Engineer: The target is a bacterial glycosidase: MPGQLYRSRDGLGNFETGLRLTTESIRHHALLQHDGQWYVLWTRVGDTPERILLSTLNTATDWRQWRFGETCEIHRAQKPWEGADMAPSASQYGACMQRVNQLRDPAIFVEDGTIYLLYAIAGEQGIAIGELTKI

The starting minibinder is: GLSPELSKRARELLKELLEGYRENGEYEANITREDWYILIAYLRRIRLDDDDDDDAEEAADIVLRRRH

A model of the two together, with the target as the first chain:
Amino acid sequence: MPGQLYRSRDGLGNFETGLRLTTESIRHHALLQHDGQWYVLWTRVGDTPERILLSTLNTATDWRQWRFGETCEIHRAQKPWEGADMAPSASQYGACMQRVNQLRDPAIFVEDGTIYLLYAIAGEQGIAIGELTKI
Amino acid sequence: GLSPELSKRARELLKELLEGYRENGEYEANITREDWYILIAYLRRIRLDDDDDDDAEEAADIVLRRRH
Repeated sequence: MPGQLYRSRDGLGNFETGLRLTTESIRHHALLQHDGQWYVLWTRVGDTPERILLSTLNTATDWRQWRFGETCEIHRAQKPWEGADMAPSASQYGACMQRVNQLRDPAIFVEDGTIYLLYAIAGEQGIAIGELTKI
Repeated sequence: GLSPELSKRARELLKELLEGYRENGEYEANITREDWYILIAYLRRIRLDDDDDDDAEEAADIVLRRRH
């Protein structure tokens, strides 16, 4: 089963194409399928500060019609080591060599029913980890 | 995708990161950009596990938490 064309045929490639067509300011994203619902974790270039956003995505029909549903902020820098010791600033395209009050590059790992979120901190200075949960 | 060697490296990185997180709750890792990219590529290839959560309609109902 690993490596088969199933990804392309189950619409994930079309999902990323549709996402790119409708949300051009995404720096990076991670997909999460949880309990039959697709979510996108992402960050937006230009935000003040750039921070982790989460959106639902309806995938029931034609991928050309896919777009974000509700979008909310999951997390912004809150600890000094995340970059919160600096004032928020608008992010720009491209790599960031300096510490800034911005989070980037969300990634998801699911194990034993636990959803881990990994993300870049203080711009691109390191990685932090948390858990996503329902409230 | 990733070679067997890179996949093994990604799994080792993930294990170390998760062990640190579980022990400390607030975890900061200073890894190279190359290692982070390898980990991201690996994580994008593995499939997400399904879960028995009946209420998955609104993004606003999901929050980040950290362990102590």

Analyst: All structures and changes in binding here are predicted, not measured.

Engineer: The first step is E57→D with D61→Y, both in a binder loop. E57 grazes target Y39, and D61 makes a backbone hydrogen bond with target I135. Is it true that binding would be unaffected?

Analyst: No, binding is predicted to drop, and no reliable pose emerges. A backbone bond needs no particular side chain, so the old contacts don't explain this. We keep the starting sequence as the working design.

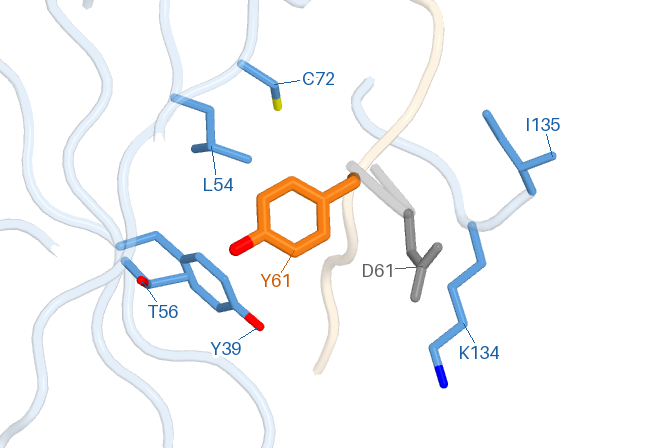
D61→Y near target Y39, L54 and I135, with the old side chain gray, the new one orange and target residues blue. Here and below, any dashes link polar atoms that lie close in one sampled model; the text counts only contacts that most of the models share.

Engineer: Y21, in the binder's first helix, lies against target Y116, I129, G130 and E131 and hydrogen-bonds to E131. Briefly: Y21→S plus D61→Y, and binding?

Analyst: Severely impaired in the prediction, with no trustworthy pose. Serine is probably too small to cover the ring's patch or reach E131, though D61→Y may contribute.

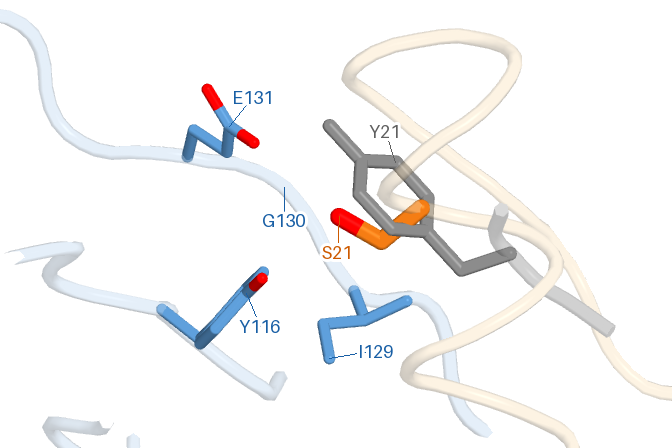
Y21→S with target Y116, I129, G130 and E131.

Engineer: Binder A29, in the first strand, pairs its backbone with target I127, and I31 in the following loop rests on that same residue. Assess whether A29→R with I31→E damages binding.

Analyst: It does; predicted binding suffers, and the binder can't be placed with confidence. Two charges beside a hydrophobic isoleucine may be costly to shield from water.

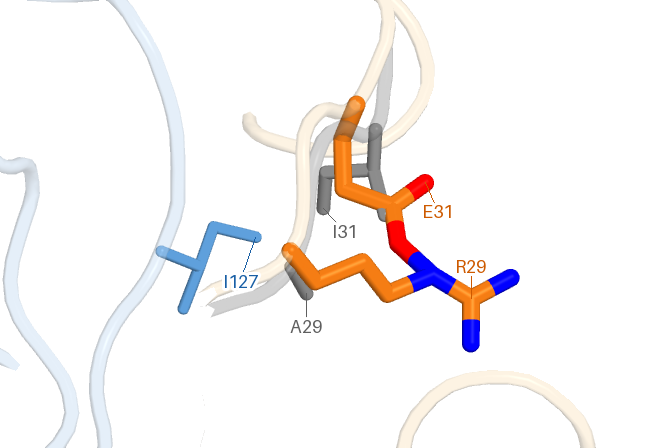
A29→R and I31→E beside target I127.

Engineer: Suppose Y21→S were introduced with R22→T. Next to Y21's patch, binder R22 forms a salt bridge with target E111 and a hydrogen bond with target Y116. What would happen?

Analyst: Binding would probably weaken a great deal, and no dependable pose appears. Threonine lacks arginine's reach and charge. Both steps containing Y21→S fare very badly, which suggests the ring matters.

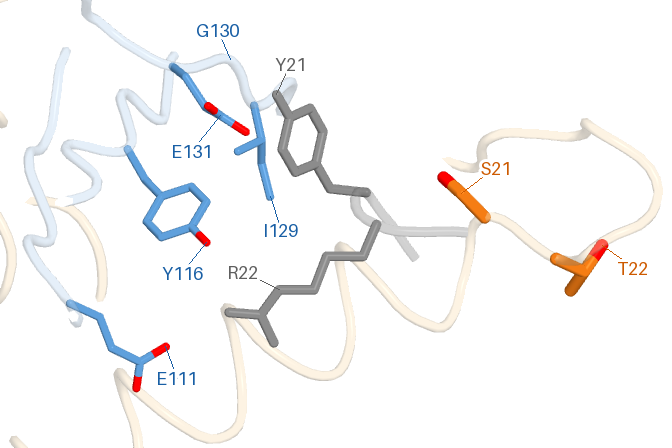
Y21→S and R22→T laid onto the earlier pose, with target E111, Y116, I129 and E131.

Engineer: E28, in the binder's first strand, sits against target W81 and I121, while E57 only brushes target Y39. I'm worried E28→H with E57→D might wreck binding. Should I be?

Analyst: No, the pair is predicted to enhance it greatly, and becomes the working design. H28 keeps both contacts and adds target A128; D57 has no lasting contact. The pose shifts, bringing binder L17 and the backbone of Y27 to target I129, although a hydrogen bond from binder R44 and a salt bridge from R65 go. A mostly neutral ring plausibly suits this nonpolar patch better than a carboxylate, but neither replacement appears alone.

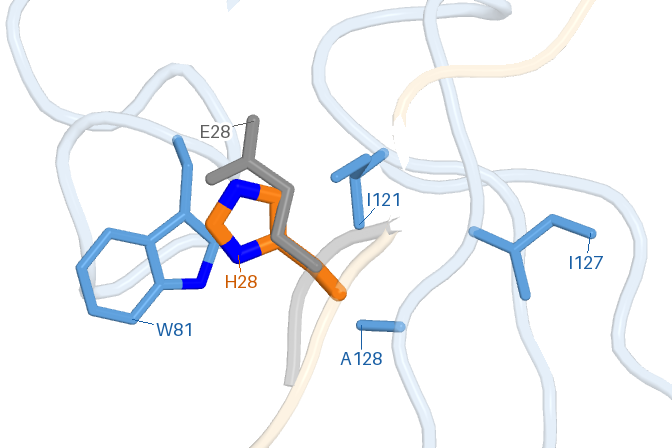
E28→H among target W81, I121, I127 and A128.

Engineer: R33, in the binder's second helix, has a salt bridge with target E124, and D61 now just skims target K134. Evaluate the effect of R33→L with D61→Y on affinity.

Analyst: Predicted affinity decreases sharply. L33 still touches E124 but can't pair with its charge. The pose shifts, Y61 grazes target Y6, R7 and S8, and binder R66 loses its bonds to target H75 and E82. Both the broken bridge and the displaced loop could be responsible.

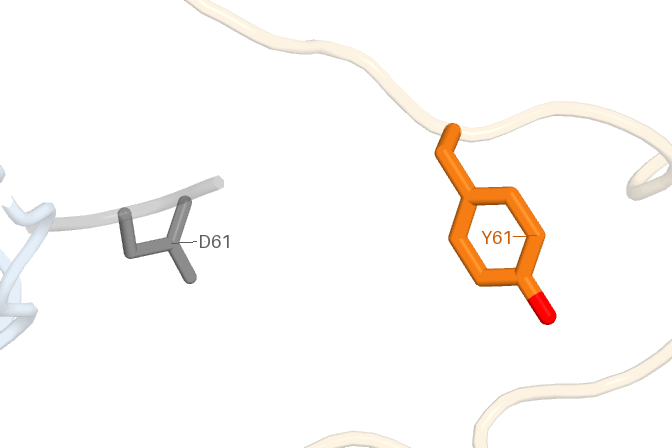
D61→Y, with the old binder laid onto the new pose and no target residue near enough to draw.

Engineer: Binder L14, in the first helix, leans on target F109, and Y21 still holds the patch around target Y116 and E131. Is it true that L14→I with Y21→L would leave binding unaffected?

Analyst: No, computed binding falls steeply, and the binder adopts a different pose. I14 still meets F109. L21 keeps target Y116, I129 and G130 but loses E131, hydrogen bond included. Hydrophobicity alone seems insufficient at 21, though isoleucine's branching could also disturb the helix.

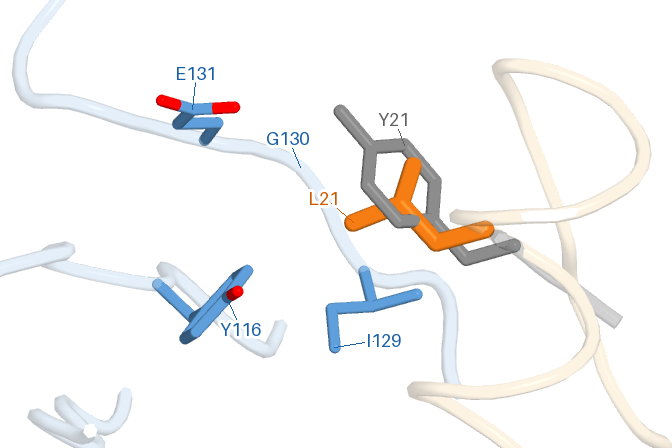
Y21→L against target Y116, I129, G130 and E131.

Engineer: L14 contacts target F109, while R44, in the binder's second helix, has no consistent partner. Briefly: L14→F plus R44→N, and binding?

Analyst: Predicted to be badly impaired. F14 stays on F109 and N44 finds no partner, but the pose moves. Binder L18 loses target F109 and I129, and binder R66 its hydrogen bond to target Y119. The larger ring may crowd the neighboring leucine away.

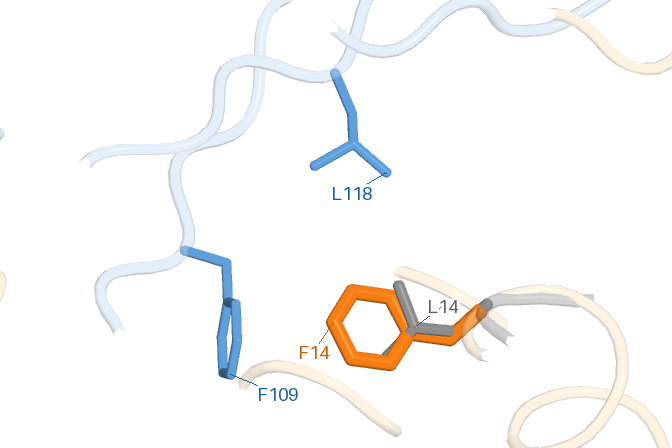
L14→F near target F109 and L118.

Engineer: Binder loop residue E26 forms a salt bridge with target K79, and L39 in the second helix lightly touches target L118. Assess whether E26→Y with L39→K damages binding.

Analyst: It does; modelled binding suffers heavily, leaving no credible pose. Tyrosine gives up the charge pairing and lysine puts a charge near a hydrophobic side chain, so either might be at fault.

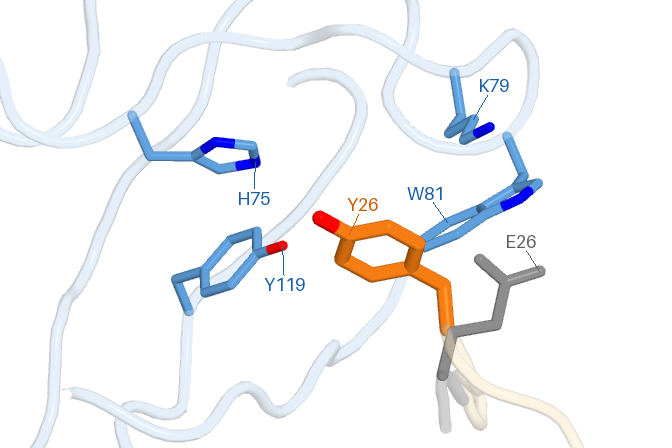
E26→Y near target H75, K79, W81 and Y119.

Engineer: Suppose L14→D and L18→E went into the binder's first helix. Both leucines touch target F109, and L18 also reaches target Y116 and I129. What would happen?

Analyst: Binding would probably be much weaker, and the pose is left unresolved. Carboxylates are hard to bury against such an oily surface, and nearby target E111 may repel them.

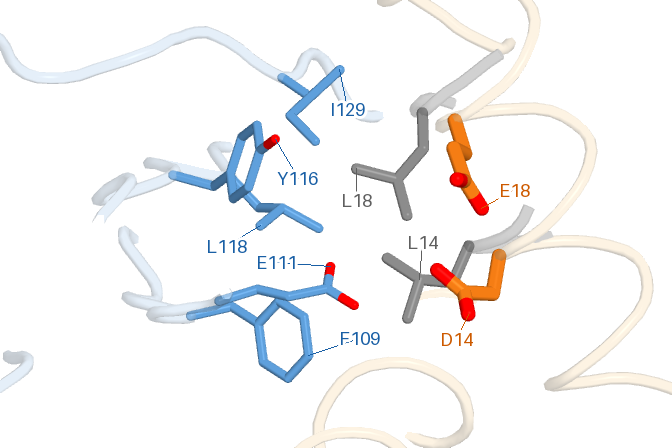
L14→D and L18→E with target F109, E111, Y116, L118 and I129.

Engineer: Next is L18→R with R44→L, replacing the leucine on target F109, Y116 and I129 and the unpartnered arginine. I'm worried about binding. Should I be?

Analyst: Yes, it is predicted to worsen. R18 gains a salt bridge with target E111 and keeps Y116, but leaves F109 and I129. L44 only grazes target Y6. As the pose shifts, binder R66 loses its bonds to target H75 and E82. The new bridge apparently doesn't repay those losses.

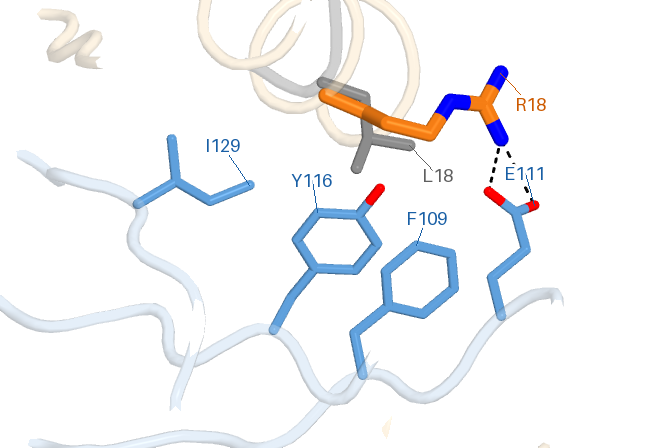
L18→R with target F109, E111, Y116 and I129.

Engineer: I40, in the binder's second helix, has no steady contact. R66, in its second strand, hydrogen-bonds to target H75 and Y119 and pairs with target E82. Evaluate the effect of I40→K with R66→F on affinity.

Analyst: Predicted affinity increases, so both join the working design. K40 forms a salt bridge with target D105. F66 trades the polar bonds for packing against target I74, H75, L117, Y119, G130 and L132, a largely nonpolar pocket that should suit a ring. The pose shifts too, taking binder L18 off target I129. The credit can't be divided between the replacements.

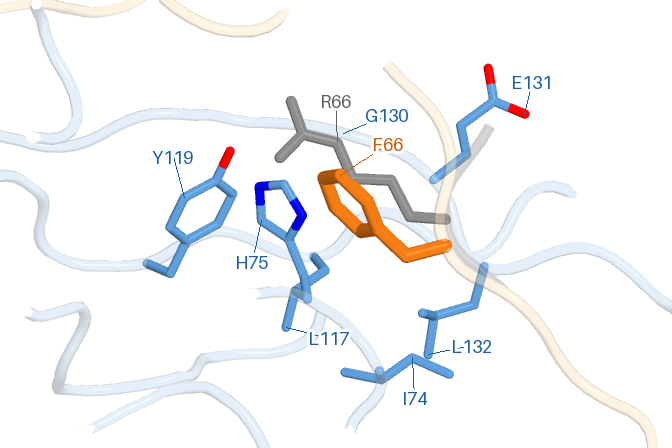
R66→F among target I74, H75, L117, Y119 and L132.

Engineer: Binder L18 now rests on target F109 and Y116, and K40 pairs with target D105. Is it true that L18→M with K40→T would leave binding unaffected?

Analyst: No, it is expected to drop. M18 keeps both contacts, while T40 loses the bridge and finds nothing in exchange. That points to lysine being useful at 40, though methionine may also fit less well.

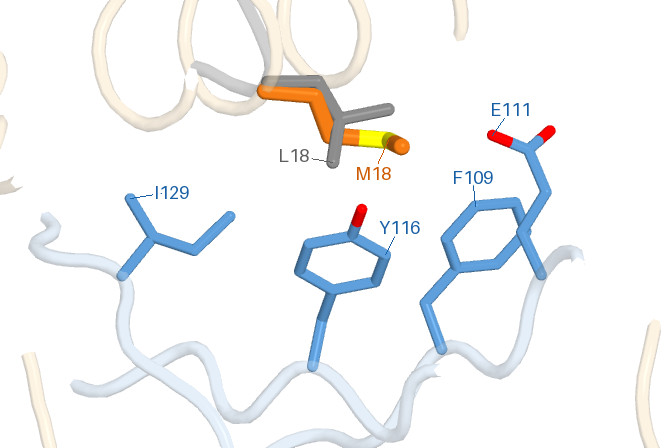
L18→M with target F109, E111, Y116 and I129.

Engineer: In the binder's first helix, L17 now lies on target L118 and I127, and R22 bonds to target E111 and Y116. Briefly: L17→D plus R22→Y, and binding?

Analyst: The prediction is a severe loss, with no convincing pose. Aspartate would face hydrophobic side chains and tyrosine can't keep the salt bridge; either could account for it.

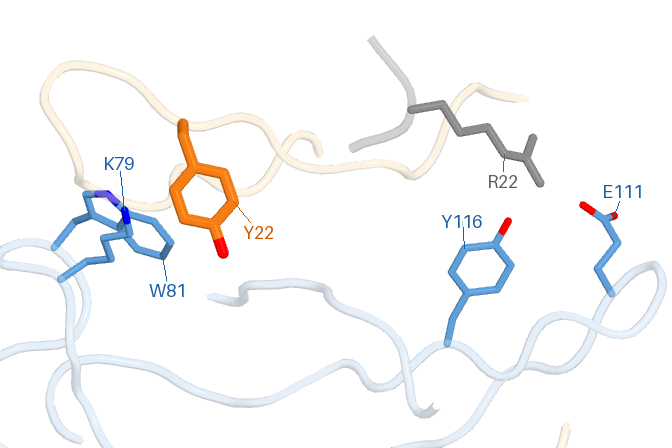
R22→Y laid onto the earlier pose, with target K79, W81, E111 and Y116.

Engineer: L43, in the binder's second helix, touches target F109. R65, in its second strand, pairs backbones with target T133 and rests on target I135. Assess whether L43→F with R65→Q damages binding.

Analyst: It does; computed binding suffers. Q65 preserves both contacts and F43 adds target A107 and L118, but binder L17 loses L118 and binder E26 leaves target W81. The ring may be displacing a neighbor, so its extra contacts needn't be a net gain.

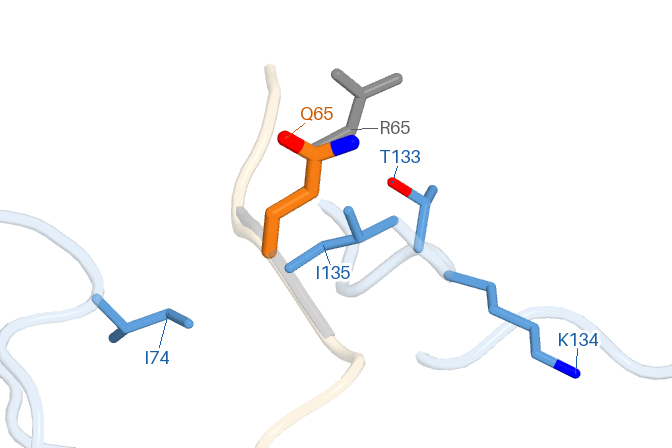
R65→Q with target I74, T133, K134 and I135.

Engineer: Suppose L17→M and D55→A were introduced. L17 sits on target L118 and I127, and D55, in the binder's long acidic loop, hardly touches target G36. What would happen?

Analyst: Binding would likely improve, and both are carried into the working design. M17 keeps its contacts and extends to target A128 and I129, while A55 settles against target Q33 and W38. Binder W36, R44 and R47 also gain contacts. Methionine's flexible reach and the removal of a charge near tryptophan could both help.

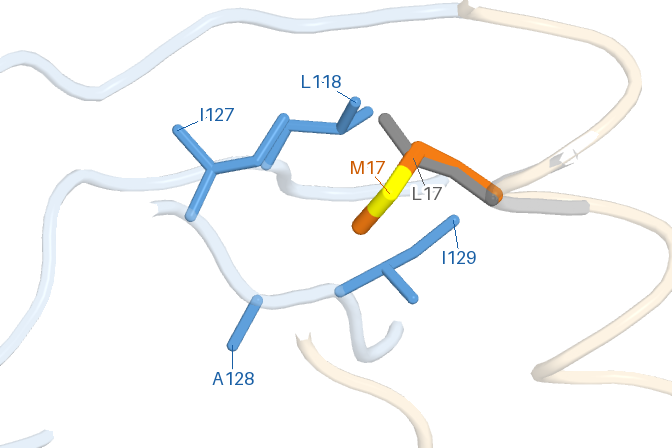
L17→M along target L118, I127, A128 and I129.

Engineer: Binder E26 still pairs with target K79, and L43 touches target F109. Should I worry that E26→F with L43→A might wreck binding?

Analyst: Yes, it is predicted to worsen markedly. F26 forfeits the bridge and only brushes target W81. A43 loses F109, barely reaching target A107 and I108. Both aromatics tried at 26 come in losing pairs, as do larger and smaller residues at 43, which hints that glutamate and leucine fit best.

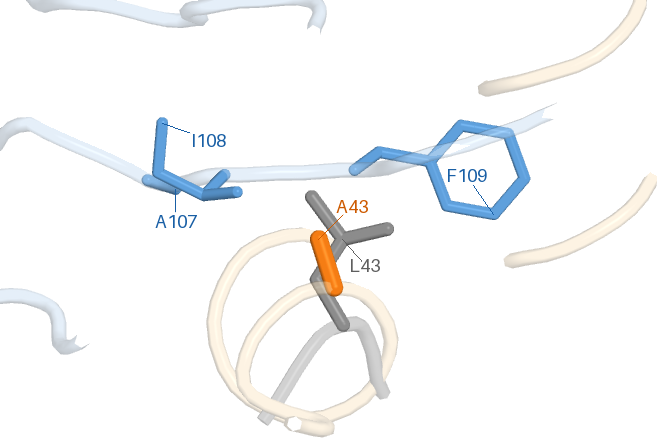
L43→A near target A107, I108 and F109.

Engineer: Binder A29 pairs backbones with target I127. D61 now has a backbone hydrogen bond to target Q37 and sits near the like charge of target E70. Evaluate the effect of A29→V with D61→F on affinity.

Analyst: No discernible effect is predicted, so the working design stays. V29 keeps the backbone bond and adds packing on I127. F61 escapes the repulsion but holds no steady contact, and binder A55 and A56 lose target W38 and G36, respectively. Gains and losses may cancel. An aromatic at 61 is apparently tolerable here, so bulk alone doesn't explain the D61→Y steps.

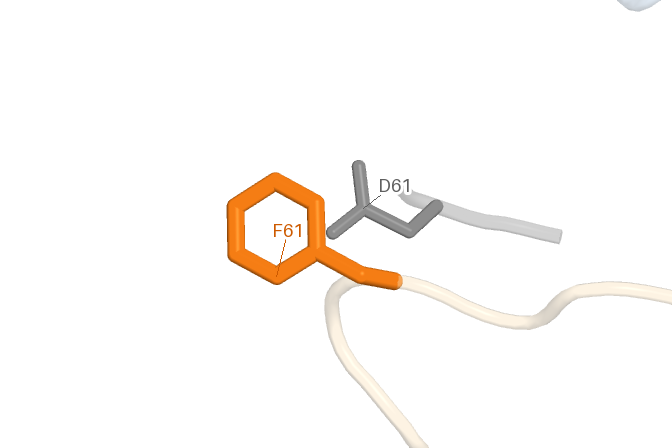
D61→F, with the old binder laid onto the new pose and no target residue within drawing range.

Engineer: Which design comes out best overall?

Analyst: The one carrying L17→M, E28→H, I40→K, D55→A, E57→D and R66→F. Its modelled interface is confident, and it is predicted to bind far better than the start: GLSPELSKRARELLKEMLEGYRENGEYHANITREDWYILKAYLRRIRLDDDDDDAADEAADIVLRFRH

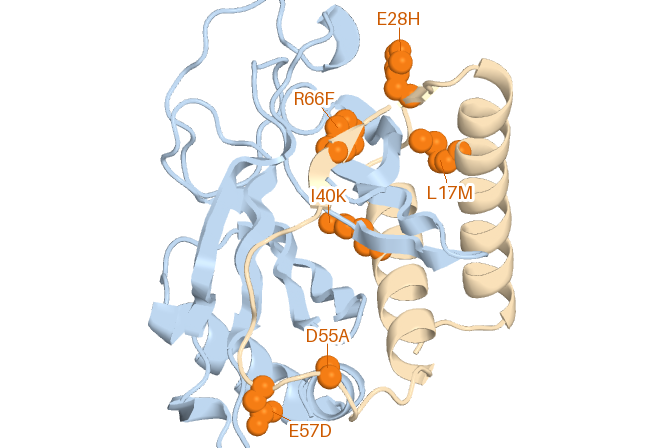
The final complex, target pale blue and binder pale orange, with side chains that differ from the start as orange spheres.

Engineer: What does this target want from a binder?

Analyst: Replacements came in pairs, so individual preferences are inferences. The predictions favor a fitted hydrophobic face: binder leucines 14, 18 and 43 around target F109, methionine 17 along target L118 and I127 to I129, and tyrosine 21 providing both packing and a hydrogen bond to target E131. They favor rings at binder 28, by target W81, and 66, by target L117 and Y119, plus alanine at 55 against target W38.

Backbone bonds anchor the binder's first strand to target I127 and I129, and its second to target E131 and T133. Around these, the predictions favor binder R22, E26, R33 and K40 opposite target E111, K79, E124 and D105.

Avoid putting charges on the hydrophobic face, giving up those salt bridges, shrinking Y21, or resizing the leucines around F109, even when the new side chain makes more contacts.